# Changing a nanobody against a bacterial Nudix hydrolase domain-containing protein

The target is a bacterial Nudix hydrolase domain-containing protein.

Target sequence: MAHITRGEAEDRLATWSRREIDNSDGRLRASAVAITVIHRAGVPGIWVLKRPASMRNHAAQFALPGGRLDPGETARGAALRELDEELGIALGDDAVVGVLDDYETRSGYLMTPIVCWVDGDPEITPNPDEVQNVFFVTFNDLAAAPRFISIAESDRPVIQLPIANSLVHAPTAAVIYQFAQVVLAGLKTRVYDLEQPVFAWK

Starting nanobody, numbered sequentially like the target: QVQLQESGGGLVQAGGSLRLSCKASGITVSSASTTWYRQAPGKERELVALIDTDGDTYTVDSVKGRFTISRDNVQNTVYLEMNNLKPEDTAVYYCNAQISNSPPGYWGQGTQVTVSS

Folding the sequences together gives this model.
């Protein structure tokens, strides 16, 4: 897979007509995640993390840096704040290259993915309260085809991404898959209809 | 000290079979996700197959139906069973094991697989 530049990513995201979920009635809990592109020894990739098994919510799940919005906070602001809190990467607005589709989780969250682009390899300081492991998932890792499976509980296909030495599921896998398809491959893929495994519905 | 040792490579004619082994010491394979990668000369390393801690498996499309990954907890070994081999399967094959508390994981030194036409 040819590696794209920041400028190419910006161009693709600038023309992307992102799906926005109307949450003006407040029925969903607003959240944001950061897709943080970094370059380790010239190799582009993103950080993916695994939540500690001791967490009340999302225990032992793969995740992007992120969390709920504070009152009055924008999705962009939340993603940057959570990235700093969880991995110690402090980025300004100038690192943001665009926003992908909102994803509604089965647990009642509205998840807005913010794409950040760093040409270097900033040092990370993972917060052990929020992060058990970190994984550098290269753009080449993201080229592997997802597996789509059916489950009895839903008409929507369950996506599995073979990254981070595991099979990663939605919501995280759906968001990462759209990043790979739209930003890296220049396609028009939507992920709103991809399903989470049943263990992740609560 | 964690170590992974690949074995079972070699020269085989197209259509033949090989079974690669990734024997672990210093970790328990049932507690790790194990991934087989391969790298052909002049190519980037690519994922071939994985088995997670729950025993769920994934195989890339190019080898689907021909390669099978499995785990033997008694021998502390992960296998890659390769059938109907093709010249494009020629590469150095590496195993990588990731345990939840040991990023970025552990690599073996690789085993050469050569498929002659």
């Amino acid at each position: 897979m040819a590696h794209i530049t920041r400028g190419e990513a910006e161009d693709r995201l600038a023309t992307w007509s992102r799906r926005e979920i109307d949450n003006s009635d407040g029925r969903l809990r607003a959240s944001a995640v950061a897709i943080t592109v970094i370059h380790r020894a010239g190799v582009p990739g993103i950080w993916v993390l695994k939540r500690p098994a001791s967490m009340r919510n999302h225990a032992a799940q793969f995740a992007l840096p992120g969390g709920r919005l504070d009152p009055g906070e924008t999705a962009r602001g939340a993603a940057l704040r959570e990235l700093d809190e969880e991995l110690g990467i402090a980025l300004g607005d100038d690192a943001v290259v665009g926003v992908l589709d909102d994803y509604e989780t089965r647990s009642g969250y509205l998840m807005t993915p913010i794409v950040c682009w760093v040409d270097g390899d900033p040092e990370i300081t993972p917060n052990p309260d929020e992060v058990q492991n970190v994984f550098f998932v290269t753009f080449n890792d993201l080229a592997a085809a997802p597996r789509f499976i059916s489950i009895a509980e839903s008409d929507r296909p369950v996506i599995q991404l073979p990254i981070a030495n595991s099979l990663v599921h939605a919501p995280t896998a759906a968001v990462i898959y759209q990043f790979a398809q739209v930003v890296l491959a220049g396609l028009k893929t939507r992920v709103y209809d991809l399903e989470q495994p049943v263990f992740a519905w609560k | 000290q964690v170590q992974l040792q690949e074995s079972g490579g070699g020269l085989v004619q197209a259509g033949g079979s090989l079974r690669l082994s990734c024997k672990a010491s210093g970790i328990t394979v049932s507690s790790a996700s194990t991934t087989w990668y391969r790298q052909a000369p002049g190519k980037e390393r690519e994922l071939v197959a994985l088995i997670d801690t729950d025993g769920d498996t994934y195989t890339v499309d190019s080898v689907k139906g021909r390669f099978t990954i499995s785990r033997d907890n008694v021998q502390n070994t992960v296998y890659l069973e390769m059938n109907n081999l093709k010249p494009e399967d020629t590469a150095v094959y590496y195993c990588n094991a990731q345990i939840s508390n040991s990023p970025p994981g552990y690599w073996g030194q690789g085993t050469q697989v050569t498929v002659s036409s």

All structures and outcomes here are computed, with no affinity measurement behind them.

## 1. L50D and N96T

The binder is altered by L50D and N96T, and its predicted grip is greatly loosened. In the starting design, our first incumbent, CDR2's Leu50 rests against target Pro162, Ser166 and Leu167, while CDR3's Asn96 hydrogen-bonds to target Asn165. The candidate has no reliable placement. A charge on a largely nonpolar patch could be responsible, as could a shortened hydrogen-bonding side chain. Neither change is kept.

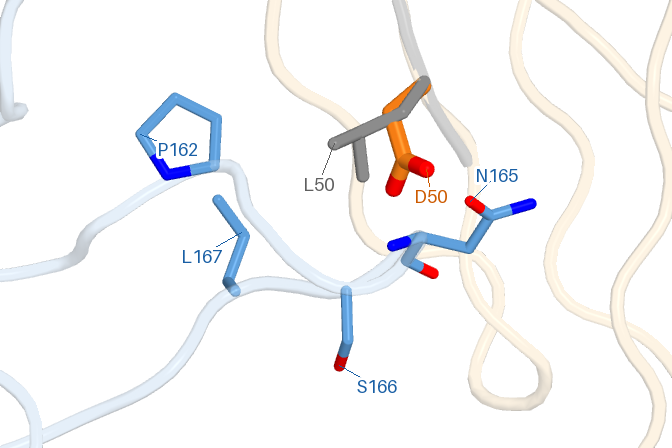
L50D (old side chain gray, new orange) is overlaid on the incumbent's pose near target Pro162, Asn165, Ser166 and Leu167 (blue). Dashes in these pictures mark polar contacts in a single prediction; some don't hold up in repeat predictions, and the text doesn't count them.

## 2. Y58F

Introduced into CDR2, Y58F improves predicted affinity. Tyr58 hydrogen-bonds to the backbone of target Ala145 and lies against Arg147, Pro162 and Leu167. Phenylalanine gives up the bond but retains the packing, suggesting that the ring matters more than the hydroxyl. This candidate becomes the incumbent.

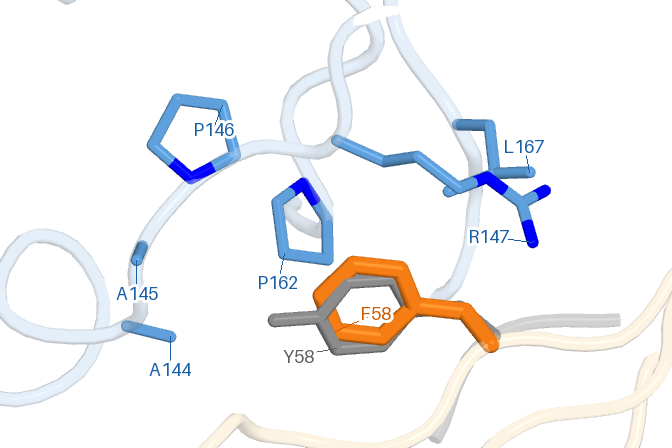
Y58F is shown with target Ala145, Arg147, Pro162 and Leu167.

## 3. P103K

With P103K installed, the nanobody is expected to prove a far inferior binder. CDR3's Pro103 sits against target Asn133 and Phe135, whereas the lysine variant cannot be placed with confidence. A flexible, charged chain probably replaces neither proline's compact nonpolar surface nor its restraint on the loop. Pro103 stays.

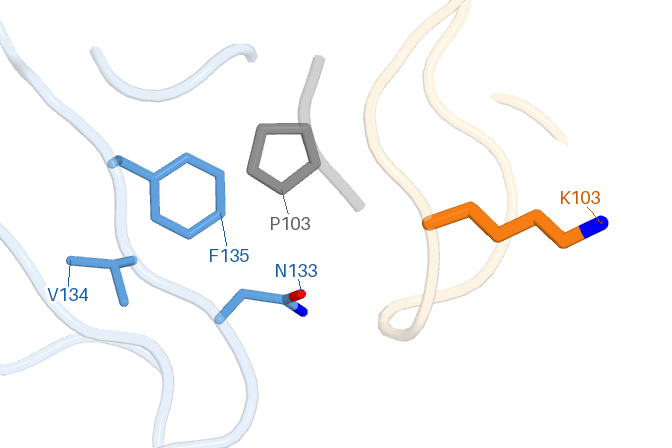
P103K is overlaid on the incumbent's pose beside target Asn133, Val134 and Phe135.

## 4. F58M

The F58M mutation severely compromises predicted affinity. The binder's ring against target Arg147, Pro162 and Leu167 is gone, and no dependable pose emerges. Methionine is hydrophobic too, so the site may need a flat, rigid face. Phe58 is retained.

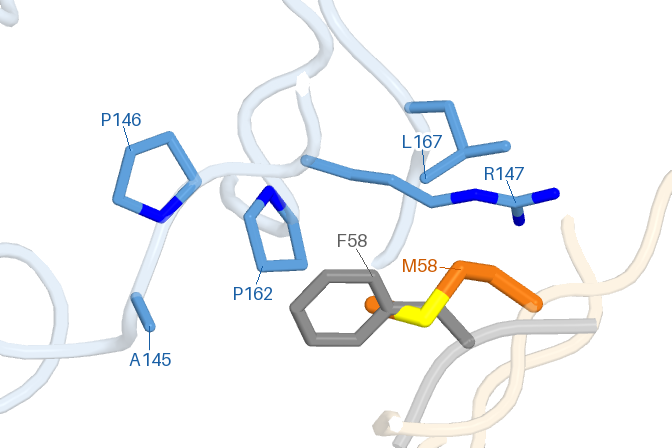
F58M appears near target Arg147, Pro162 and Leu167.

## 5. Q98R

After Q98R, the binder shows a large computed loss in affinity relative to the incumbent. Gln98 in CDR3 lies against target Asn165; with arginine, the binding geometry is uncertain. The longer, positively charged side chain may be hard to accommodate here, so the incumbent stands.

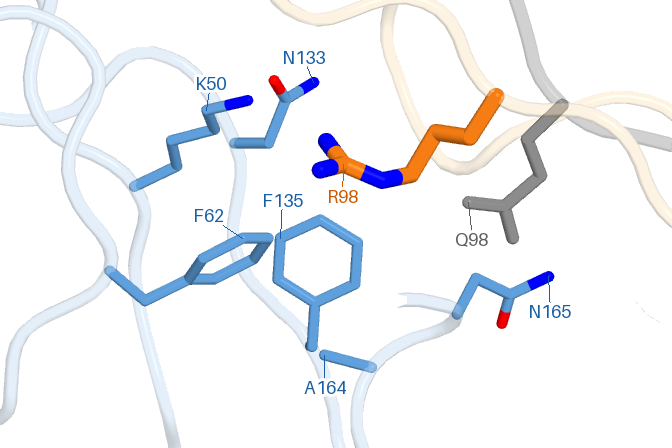
Q98R is drawn with target Lys50, Phe135, Ala164 and Asn165.

## 6. S33T

For the S33T variant, the interface is predicted to bind much worse. CDR1's Ser33 hydrogen-bonds to the backbone of target Asn165. Threonine still has a hydroxyl, yet yields no convincing pose, which suggests there is little room for its extra methyl group. The change is dropped.

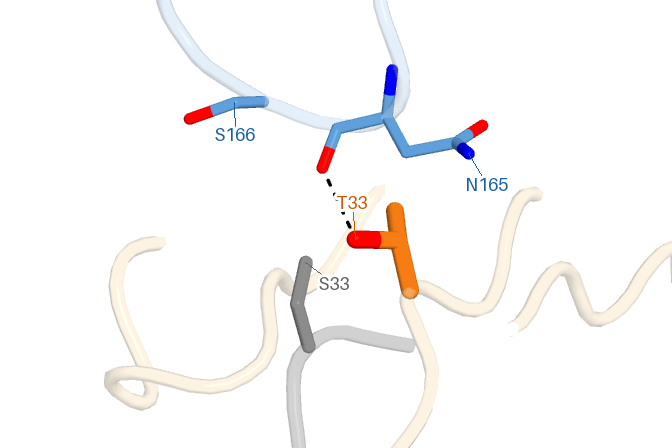
S33T is shown beside target Asn165 and Ser166.

## 7. T35H

The binder is altered by T35H, and its modelled grip is sharply loosened. Thr35 in CDR1 hydrogen-bonds to target Asn165, while the histidine variant finds no trustworthy placement. Histidine can form hydrogen bonds, but its ring is probably too bulky to reproduce this one. Thr35 remains.

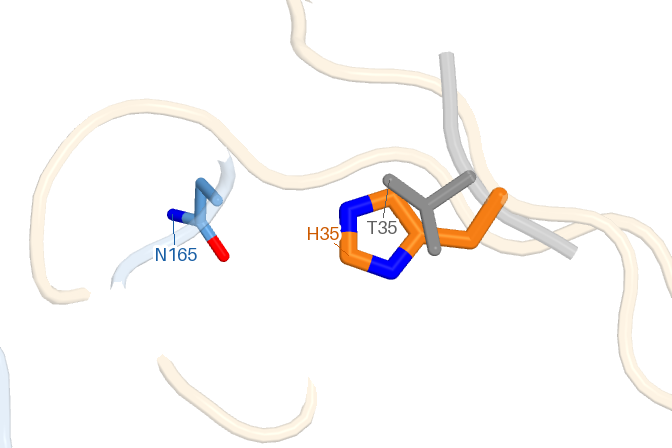
T35H appears next to target Asn165.

## 8. I99P

Introduced into CDR3, I99P gives a predicted affinity that is improved. Neither isoleucine nor proline touches the target consistently, but nearby binder Asn101 gains a hydrogen bond to the backbone of target Ala164. Proline restricts backbone rotation, so it may help by shaping the loop. This is the new incumbent.

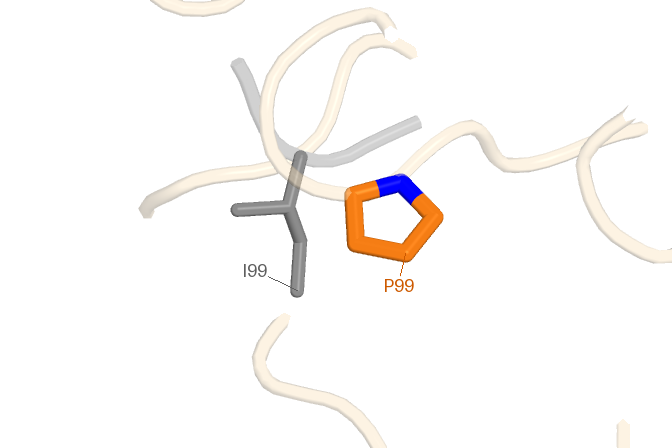
I99P is shown with no target residue close enough to draw.

## 9. S100V

With S100V installed, the nanobody is predicted to be an inferior binder. CDR3's Ser100 has no lasting target contact, whereas valine's backbone hydrogen-bonds to target Gln132. Elsewhere, binder Leu50, Asp56 and Gln98 gain contacts with target Leu167, Arg147 (a salt bridge) and Phe135, respectively.

However, binder Asn101 loses its bond to target Ala164, and both Asn101 and Pro103 leave target Phe135. Disturbing the loop apparently costs more than the new contacts repay. Ser100 stays.

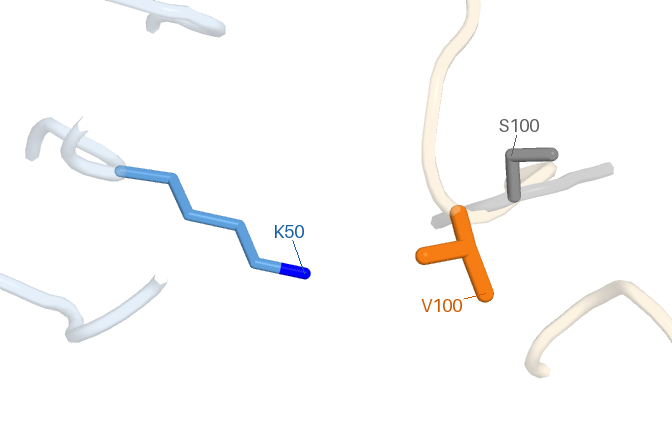
S100V is drawn with target Lys50.

## 10. F58L

The F58L mutation heavily compromises computed affinity. Where binder Phe58 meets target Arg147, Pro162 and Leu167, leucine leaves the pose unresolved. As with methionine, hydrophobicity alone seems insufficient. The incumbent is unchanged.

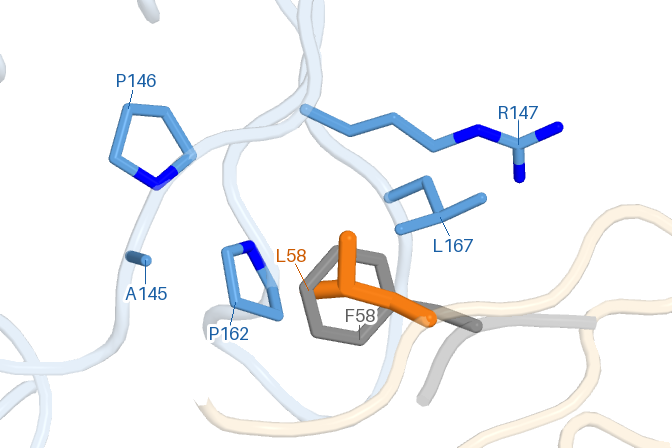
F58L is shown among target Arg147, Pro162 and Leu167.

## 11. D56M and S102R

After D56M and S102R, the binder shows a predicted gain in affinity over the incumbent. Before and after, CDR2 position 56 only grazes target Leu167, and CDR3 position 102 only brushes target Asn133. Binder Asn101 gains a backbone hydrogen bond to Asn133, so the benefit may be indirect. Neither change can be credited alone, and both carry forward.

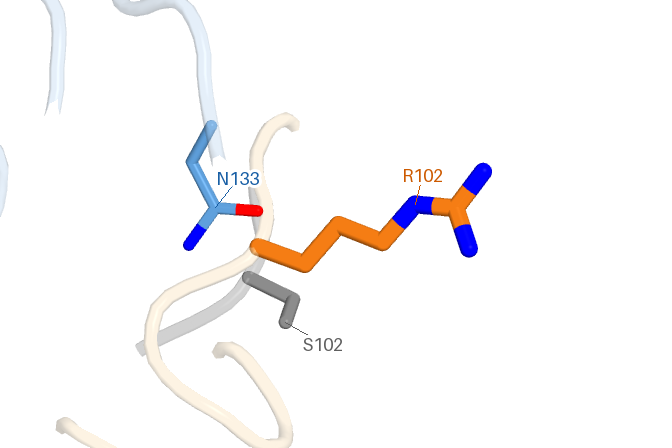
S102R appears beside target Asn133.

## 12. S100V

For the S100V variant of this new incumbent, the interface is expected to bind far worse. Binder Ser100 lightly touches target Asn133; valine also skims target Lys50 and Gln132. Binder Ser33 gains a bond to the backbone of target Asn165, and binder Leu50 meets target Leu167.

Meanwhile, hydrogen bonds disappear from binder Gln98 to target Asn165, and from binder Asn101 to target Lys50 and Asn133. In both backgrounds, valine's branched side chain seems to unsettle its CDR3 neighbours. It is dropped again.

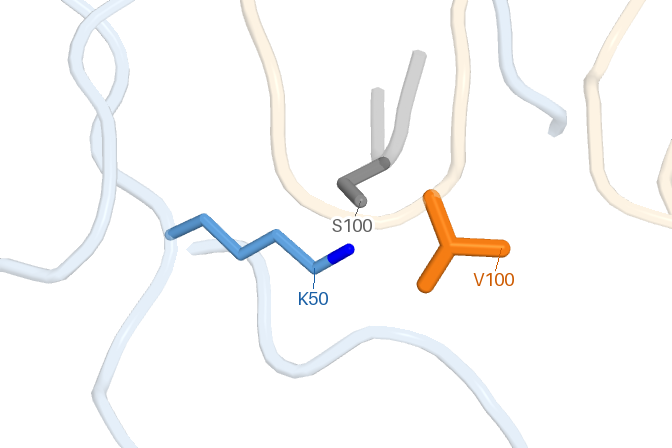
S100V is shown near target Lys50.

## 13. F58Q

The binder is altered by F58Q, and its predicted grip becomes much looser. Glutamine offers a polar amide in place of the ring against target Arg147, Pro162 and Leu167, and no credible pose results. This again suggests a need for an aromatic face. Phe58 stays.

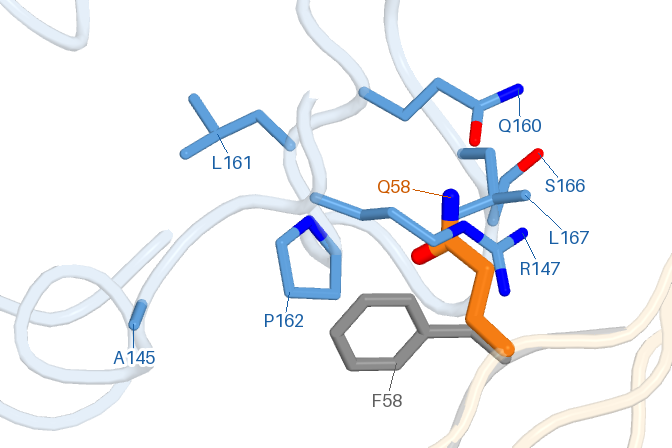
F58Q is overlaid on the incumbent's pose near target Arg147, Pro162 and Leu167.

## 14. F58W and S100G

Introduced together, F58W and S100G leave modelled affinity badly compromised. The binder's tryptophan keeps target Pro162 and Leu167 but trades Arg147 for Ala144. Glycine, like serine, only grazes target Asn133. Binder Thr35 and Leu50 gain packing with target Asn165 and Leu167, respectively, while framework Arg45 loses its backbone bond to target Asn140. An oversized ring, a floppier loop or both could be at fault. Neither change is kept.

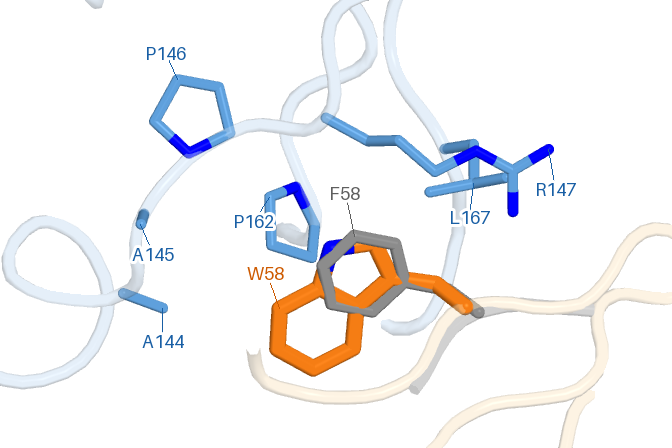
F58W is drawn with target Ala144, Arg147, Pro162 and Leu167.

## 15. S33G

With S33G installed, the nanobody is predicted to be a superior binder. Ser33 now rests against target Asn165; glycine hardly reaches it, and the pose shifts. Framework Tyr37 gains a hydrogen bond to target Asp141. Binder Gln98 leaves Asn165 to bond with the backbone of target Val134 and lie against Phe135, while binder Asn101 loses its bond to target Lys50.

Read alongside S33T, this suggests that less bulk at position 33 lets the binder settle more favorably. The candidate becomes the incumbent.

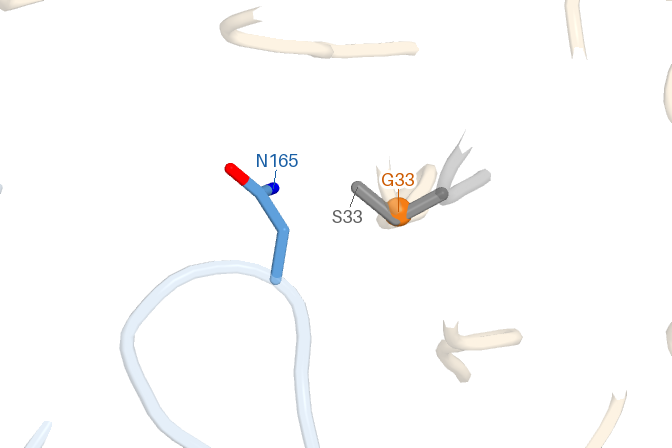
S33G appears beside target Asn165.

## 16. I51V

The I51V mutation leaves predicted affinity about the same. Either residue at this CDR2 position makes only glancing contact with target Asn165, so losing a little hydrophobic bulk probably matters little. The incumbent keeps Ile51.

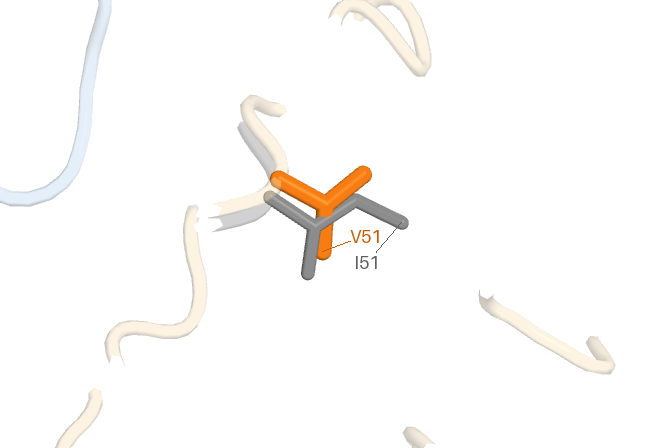
I51V is shown with no target residue near enough to draw.

## What the target wants from a binder

The best design carries S33G, D56M, Y58F, I99P and S102R. It is predicted to bind far better than the starting nanobody, with a confidently modelled interface.

Final sequence: QVQLQESGGGLVQAGGSLRLSCKASGITVSSAGTTWYRQAPGKERELVALIDTDGMTFTVDSVKGRFTISRDNVQNTVYLEMNNLKPEDTAVYYCNAQPSNRPPGYWGQGTQVTVSS

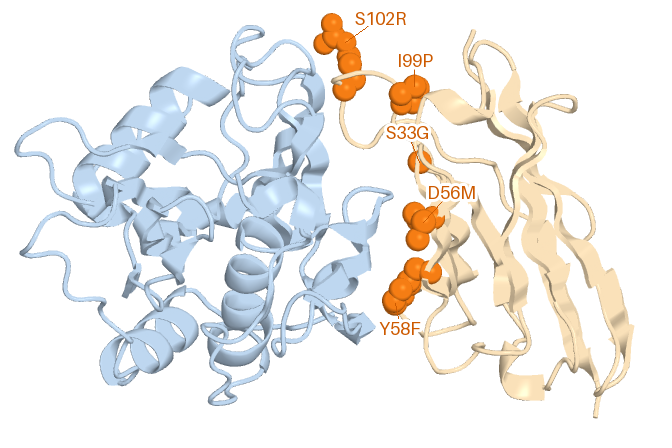
The final complex shows the target in pale blue, the binder in pale orange and the changed side chains as orange spheres.

The predictions favor nonpolar cover for target Pro162, supplied by binder Leu47, Leu50 and Phe58. Phenylalanine, which also meets target Arg147 and Leu167, is the best residue tried at 58; methionine, leucine and glutamine are ones to avoid.

Around target Asn165, they favor compact polar partners, with binder Thr35 and Asn96 providing hydrogen bonds and glycine leaving room at 33. Extra bulk at 33 or 35 is disfavored.

Along target Asn133, Val134 and Phe135, they favor a CDR3 with polar Gln98, Ser100 and Asn101 making the contacts. Pro99 may shape this loop, and Pro103 now rests on target Trp47. Arginine at 98, valine at 100 and lysine at 103 are best avoided.

Binder Tyr37, Arg45 and Thr57 add hydrogen bonds to target Asp141, Asn140 and Arg147, respectively, though these positions remain untested. The pair Met56 and Arg102 is favored, while L50D with N96T and F58W with S100G are disfavored, in each case only as a combination.